The target is emfourin, a protealysin inhibitor from an unclassified Streptomyces.

Target sequence: MDITVIRTGGQGGRPRRATLTTSDPEMADLARRAVAEGHGTPPVGGPEGFSYEITVDDAAVYCADPRLTTAQAHLITEVFQQAG

Starting nanobody, numbered sequentially along the chain: QVQLQESGGGLVQAGGSLRLSCAASERLSSDYGVGWFRQGPGKEREFAAAILWASTFTYYADSVKGRFTISRDNDKNTVYLQMNSLKPDDTAVYYCAAGKIDYVDQLLRPEVYSYWGQGTQVTVSS

Predicted complex (target, then binder):
């Protein structure tokens, strides 16, 4: 399973990107929940918040501050931490 | 039943620093928020800072941004509030709170927090 997170927005407008390849079943479950709760098009986020595109294999979904779910928040945390 | 215990309050001069701690009596699940609220003399209780447990997602009131930093220690079930550049207006009782959330914007809302500490007094002298 390949998970890509692209973070845009916030102060400065500098995008960040991370990709994680994993076979961990706990990460796979987290990714599936985060995708199920995502939007098919980018939602309107807060003016100072981040927007995210989460791609799991070939499926992309969108989410944004401040209406992130806890699964989305944890997936984003883990992808950026593990991918370095 | 989660019990929360604050510590680290006290008297400090303006410009000084304090670190508050909030120890939880048991391990929190990853869908819990932990927040700090404060109530100054004659004022309504207001949000200061919060973190989604076991994550990097943190939120701050505008009045404390850049001066306060919330962090956590998973092994100790403890959340910290590092308060720098303290001002007399920061004088308040600081309450730690924890509650289950579904969305991160709920961290700002006191009504989602099911567990509250007793509070710790922070006094900033001029």
């Amino acid at each position: 399973m390949d998970i890509t997170v692209i973070r845009t927005g916030g102060q400065g407008g500098r995008p960040r990107r991370a990709t994680l390849t994993t076979s961990d079943p706990e990460m796979a479950d987290l990714a599936r929940r985060a995708v199920a709760e995502g939007h098919g098009t980018p939602p309107v986020g807060g003016p100072e918040g981040f927007s995210y595109e989460i791609t799991v294999d070939d499926a992309a979904v969108y989410c944004a501050d401040p209406r992130l779910t806890t699964a989305q928040a944890h997936l984003i945390t883990e992808v950026f931490q593990q991918a370095g | 039943q989660v019990q929360l215990q604050e510590s680290g309050g006290g008297l400090v001069q303006a410009g000084g620093s304090l670190r508050l701690s909030c120890a939880a009596s048991e391990r929190l699940s990853s869908d819990y928020g932990v927040g700090w609220f404060r109530q100054g003399p004659g004022k309504e209780r207001e949000f200061a800072a919060a973190i989604l447990w076991a994550s990097t997602f943190t939120y701050y009131a505008d009045s404390v941004k850049g001066r306060f930093t919330i962090s956590r220690d998973n092994d100790k079930n403890t959340v910290y509030l590092q308060m720098n550049s303290l001002k007399p207006d920061d004088t308040a009782v600081y309450y730690c709170a924890a509650g289950k959330i579904d969305y991160v914007d709920q961290l700002l809302r006191p009504e989602v927090y099911s567990y509250w500490g007793q509070g710790t007094q922070v006094t900033v002298s001029s």

All structures and binding effects here are computed, and none is measured.

## Step 1: V104Y

Here the binder carries V104Y, which is predicted to bind far worse than the starting design. V104, in CDR3, pairs its backbone with target L68 and rests against that leucine. The variant cannot be placed reliably on the target, suggesting that a rigid aromatic ring fits poorly here.

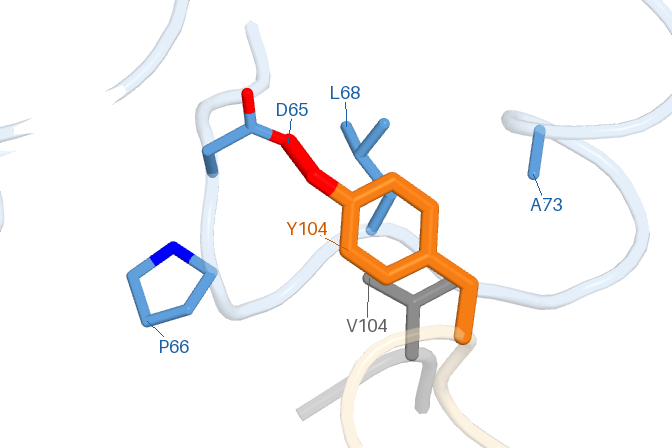
V104Y beside target D65, P66, L68 and A73, with the old side chain gray, the new one orange and target residues blue. Dashes in these pictures mark polar contacts in a single prediction; only those that persist from model to model count as bonds in the text.

## Step 2: D105N

With D105N in place, predicted binding falls sharply. D105, in CDR3, makes a backbone hydrogen bond with target P66, touches P66 and R67, and forms a salt bridge with R67. Asparagine keeps the shape but drops the charge, and no dependable complex emerges. The attraction to the arginine probably matters.

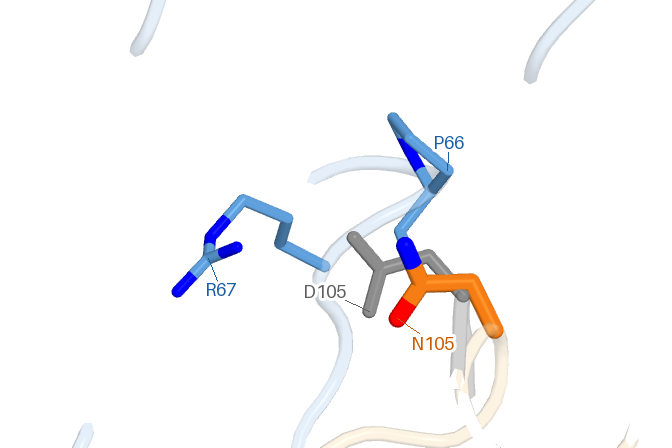
D105N with target P66 and R67.

## Step 3: L108K

Once L108K is introduced, the binder is expected to hold the target much more loosely. L108, in CDR3, has no lasting contact with the target, yet lysine leaves the binding mode uncertain. The contacts do not explain this, though the leucine may support its own loop.

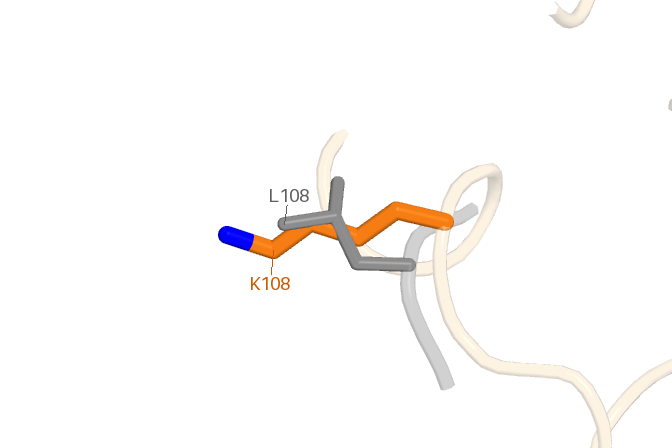
L108K, with no target residue close enough to draw.

## Step 4: Y59F/Y103F

Y59F/Y103F is a large predicted loss for binding. Y59, in CDR2, hydrogen-bonds to target D65, while Y103, in CDR3, lies against target R67 and T69. Each loses its hydroxyl, and the model settles on no clear arrangement. Losing the bond to D65 is a plausible cause, but the two changes cannot be separated.

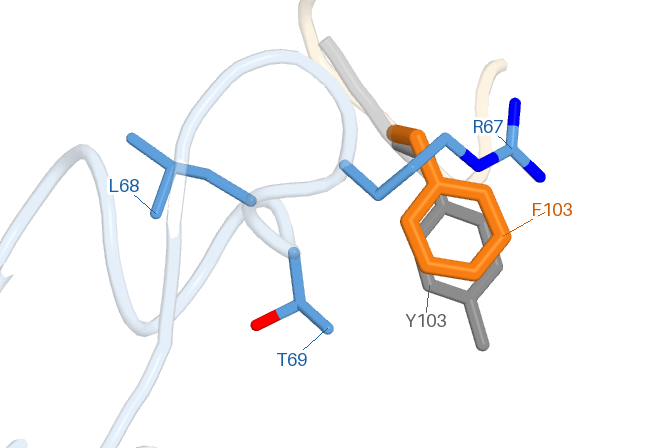
The Y103F change with target R67, L68 and T69.

## Step 5: V104H

The V104H variant is compared with the working design, still the starting sequence, and its computed binding is much worse. Valine's backbone pairing and nonpolar contact with target L68 give way to an unresolved interface. Histidine is smaller than tyrosine but also rigid and partly polar, which may suit this leucine surface poorly.

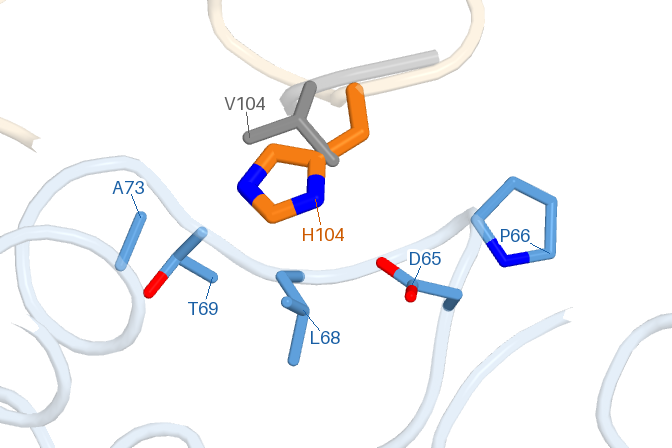
V104H laid onto the earlier design's pose, with target D65, P66, L68, T69 and A73.

## Step 6: V104M

Following V104M, the binder is predicted to bind more tightly. Methionine keeps the backbone bond and side-chain contact with target L68, and also reaches T70 and A73 on the target's helix. A flexible, unbranched nonpolar chain seems able to follow a surface that valine is too short to cover and the rings fit badly. V104M enters the working design.

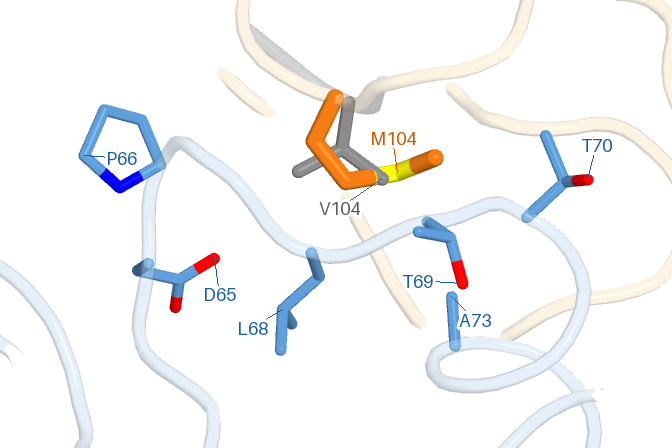
V104M with target D65, P66, L68, T69, T70 and A73.

## Step 7: S30T

This binder carries S30T and roughly matches the working design in predicted binding. In CDR1, serine and threonine both touch target H74 and hydrogen-bond to it through their backbone. The extra methyl finds no new partner, and S30 stays.

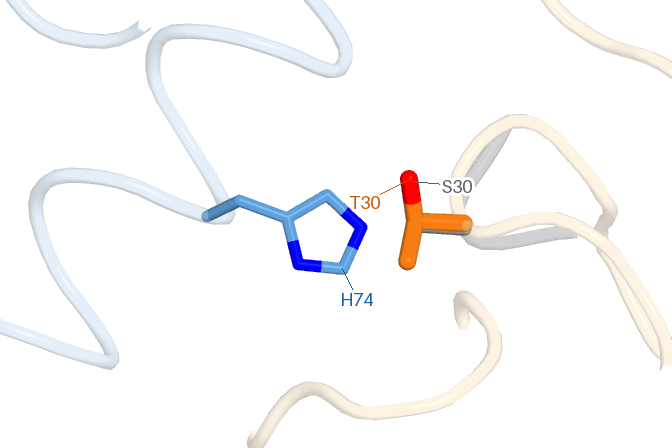
S30T with target H74.

## Step 8: W53F

With W53F in place, computed binding drops steeply. In the working design, W53 of CDR2 only grazes target H74, as does its replacement. The losses are nearby: binder A54 gives up its backbone hydrogen bond to H74, and binder T56 a hydrogen bond to target T77. Position 53 may therefore act through the shape of the loop.

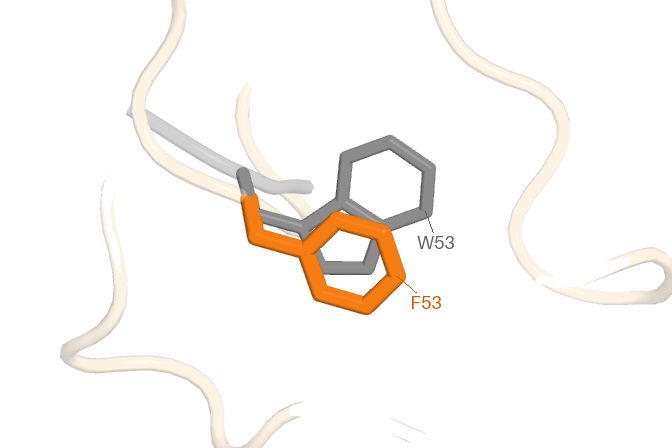
W53F, with no target residue near enough to appear.

## Step 9: D102G

Once D102G is made, the modelled binder holds the target far more weakly. D102, in CDR3, pairs backbone to backbone with target T70. Glycine could in principle make the same bond, but the variant has no well-defined placement. Its flexibility may loosen the stretch that lines up with the target.

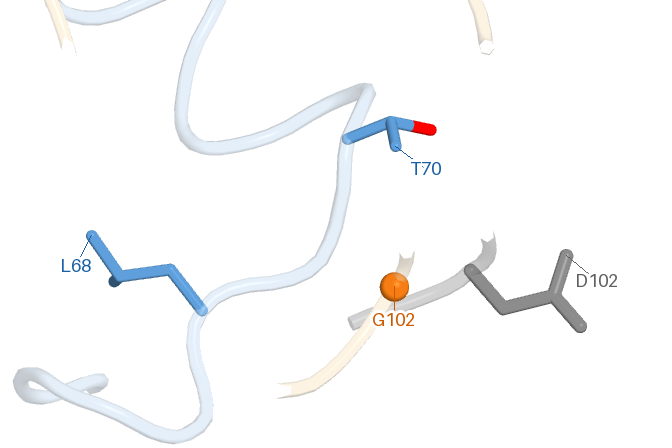
D102G laid onto the earlier design's pose, with target L68 and T70.

## Step 10: A54V

A54V is a heavy loss for predicted binding. In CDR2, alanine's backbone hydrogen bond to target H74 is replaced by simple contact from valine. Binder S30 loses both its bond and its contact with H74, and binder L52 also parts from it. New interactions, binder S55 against target T77 and a backbone bond from binder I101 to target T70, do not compensate. Branching next to the backbone may disturb the arrangement around the histidine.

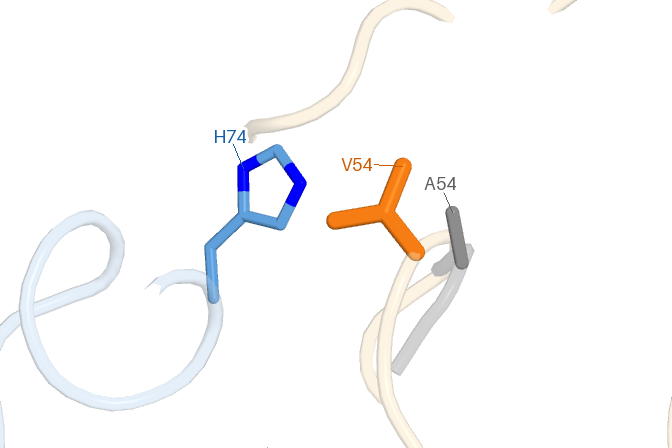
A54V with target H74.

## Step 11: Y103A

Set against the working design, Y103A is predicted to bind much worse. Alanine removes the ring that covers target R67 and T69, and the complex becomes uncertain. This single change suggests that the tyrosine side chain matters, without distinguishing its ring from its hydroxyl.

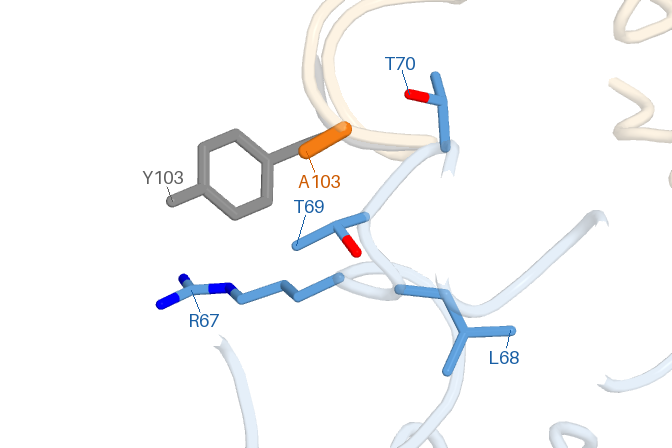
Y103A with target R67, L68, T69 and T70.

## Step 12: F57Y/D105N

Following F57Y/D105N, the binder is expected to bind far less tightly. F57, in CDR2, nestles among target Y52, L68, A73 and I76, while binder D105 sits against target P66 and R67. No trustworthy placement is found for the variant. A hydroxyl may be unwelcome in that largely nonpolar patch, but D105N was already damaging alone, so the effect of F57Y remains open.

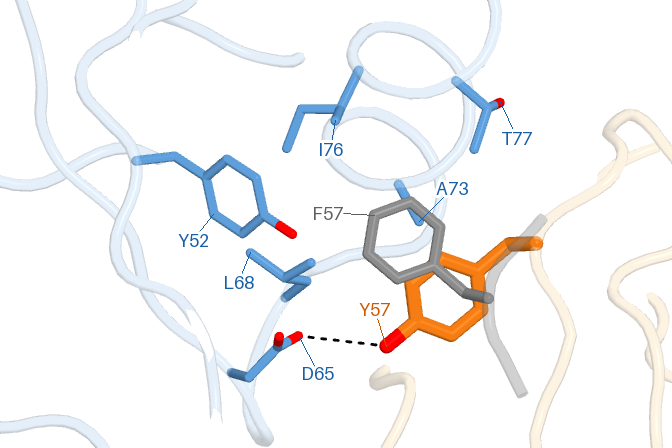
The F57Y change with target Y52, D65, L68, A73, I76 and T77.

## Step 13: A54Y

Here the binder carries A54Y, which outperforms the working design in predicted binding. Tyrosine keeps the backbone hydrogen bond to target H74 that valine lost. It adds no new contact, so the gain is unexplained, although the position evidently has room for bulk. A54Y joins V104M in the working design.

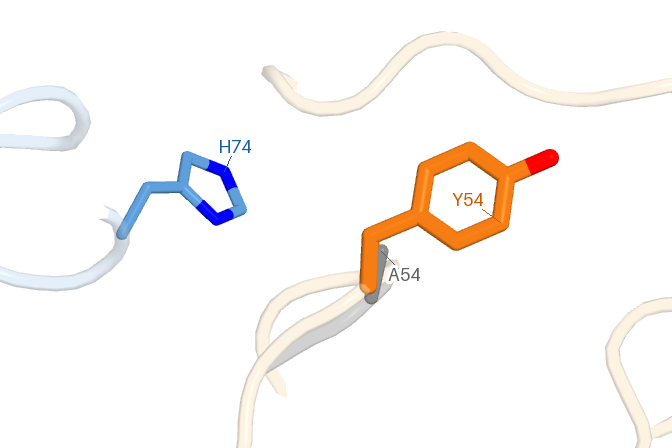
A54Y with target H74.

## Step 14: Y54S

With Y54S in place, predicted binding falls a long way. Tyrosine's backbone bonds to target H74, whereas the serine variant gives no reliable complex. Serine has the same backbone groups, and the similarly small alanine held that bond, so neither contacts nor size alone account for the result. Y54 stays.

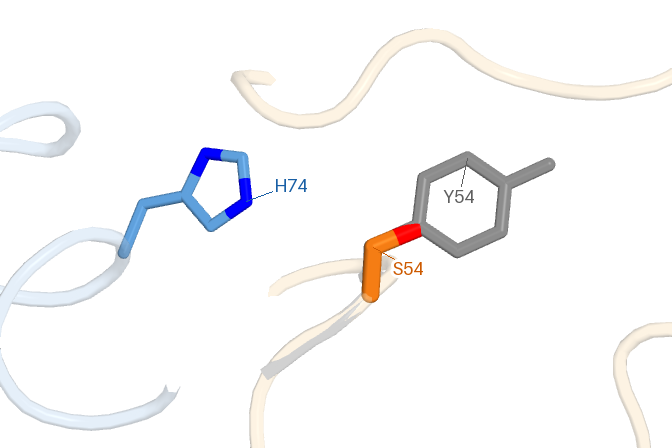
Y54S with target H74.

## Step 15: W53N/S55T

Once W53N/S55T is adopted, the binder is predicted to grip the target more tightly. N53, like the tryptophan, only brushes target H74. Also in CDR2, S55 hardly reaches target H74 and T77, while T55 sits against both, and binder L52 loses its contact with H74. Threonine's added methyl plausibly fills space along the helix, but neither change is tested alone. Both are carried forward.

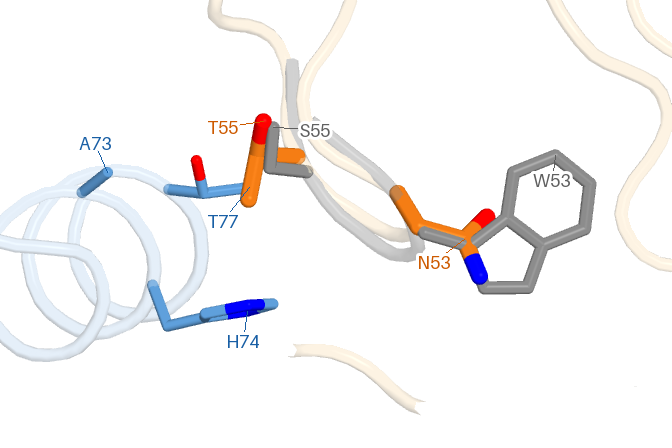
W53N/S55T with target A73, H74 and T77.

## Step 16: M104I

M104I is a major loss for computed binding. Isoleucine keeps the backbone pairing and contact with target L68 but no longer reaches T70 or A73. Binder Y59 also stops resting against target D65. Isoleucine is branched and covers only what valine did, supporting the idea that methionine's reach matters more than nonpolar bulk. M104 stays.

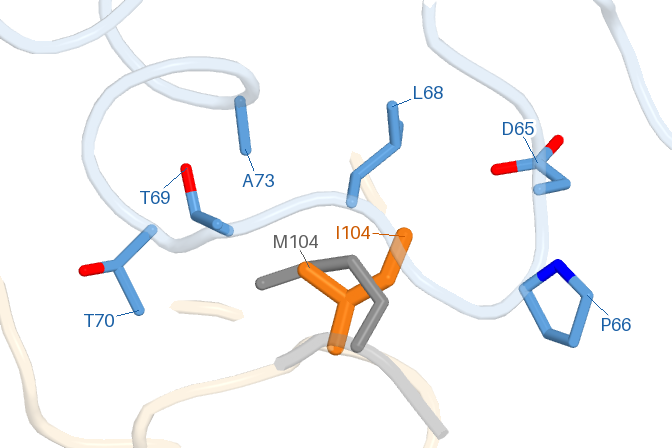
M104I with target D65, P66, L68, T69, T70 and A73.

## What the target wants

The best design is the one from step 15, carrying W53N/A54Y/S55T/V104M. It is predicted to bind far better than the start, and its interface is modelled with confidence.

Final sequence: QVQLQESGGGLVQAGGSLRLSCAASERLSSDYGVGWFRQGPGKEREFAAAILNYTTFTYYADSVKGRFTISRDNDKNTVYLQMNSLKPDDTAVYYCAAGKIDYMDQLLRPEVYSYWGQGTQVTVSS

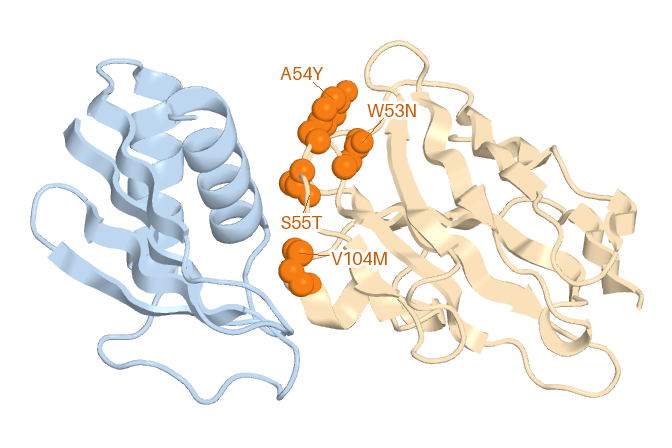
The final complex, with the target pale blue, the binder pale orange and the side chains that differ from the start as orange spheres.

The predictions favor a CDR3 whose residues 102, 104 and 105 pair their backbones with target T70, L68 and P66. Along this stretch they favor aspartate over glycine at 102, tyrosine at 103 against target R67 and T69, a long, flexible nonpolar side chain at 104, and a negative charge at 105 facing target R67.

Along the target's helix, they favor serine or threonine at binder position 30, tyrosine at 54, and N53 together with T55, which meets target H74 and T77. The model also retains binder T56 bonded to target T77, F57 in the nonpolar patch, Y59 bonded to target D65, and L52 and I101 against target T70. In the framework, K65 forms a salt bridge with target E48, which also lies near the like-charged binder D62. None of these retained residues is tested individually.

The predictions disfavor tyrosine, histidine or isoleucine at 104, asparagine at 105, alanine at 103, valine or serine at 54, and removing the hydroxyls at 59 and 103 together. W53F and L108K add a caution: residues with little or no target contact can still weigh heavily on predicted binding.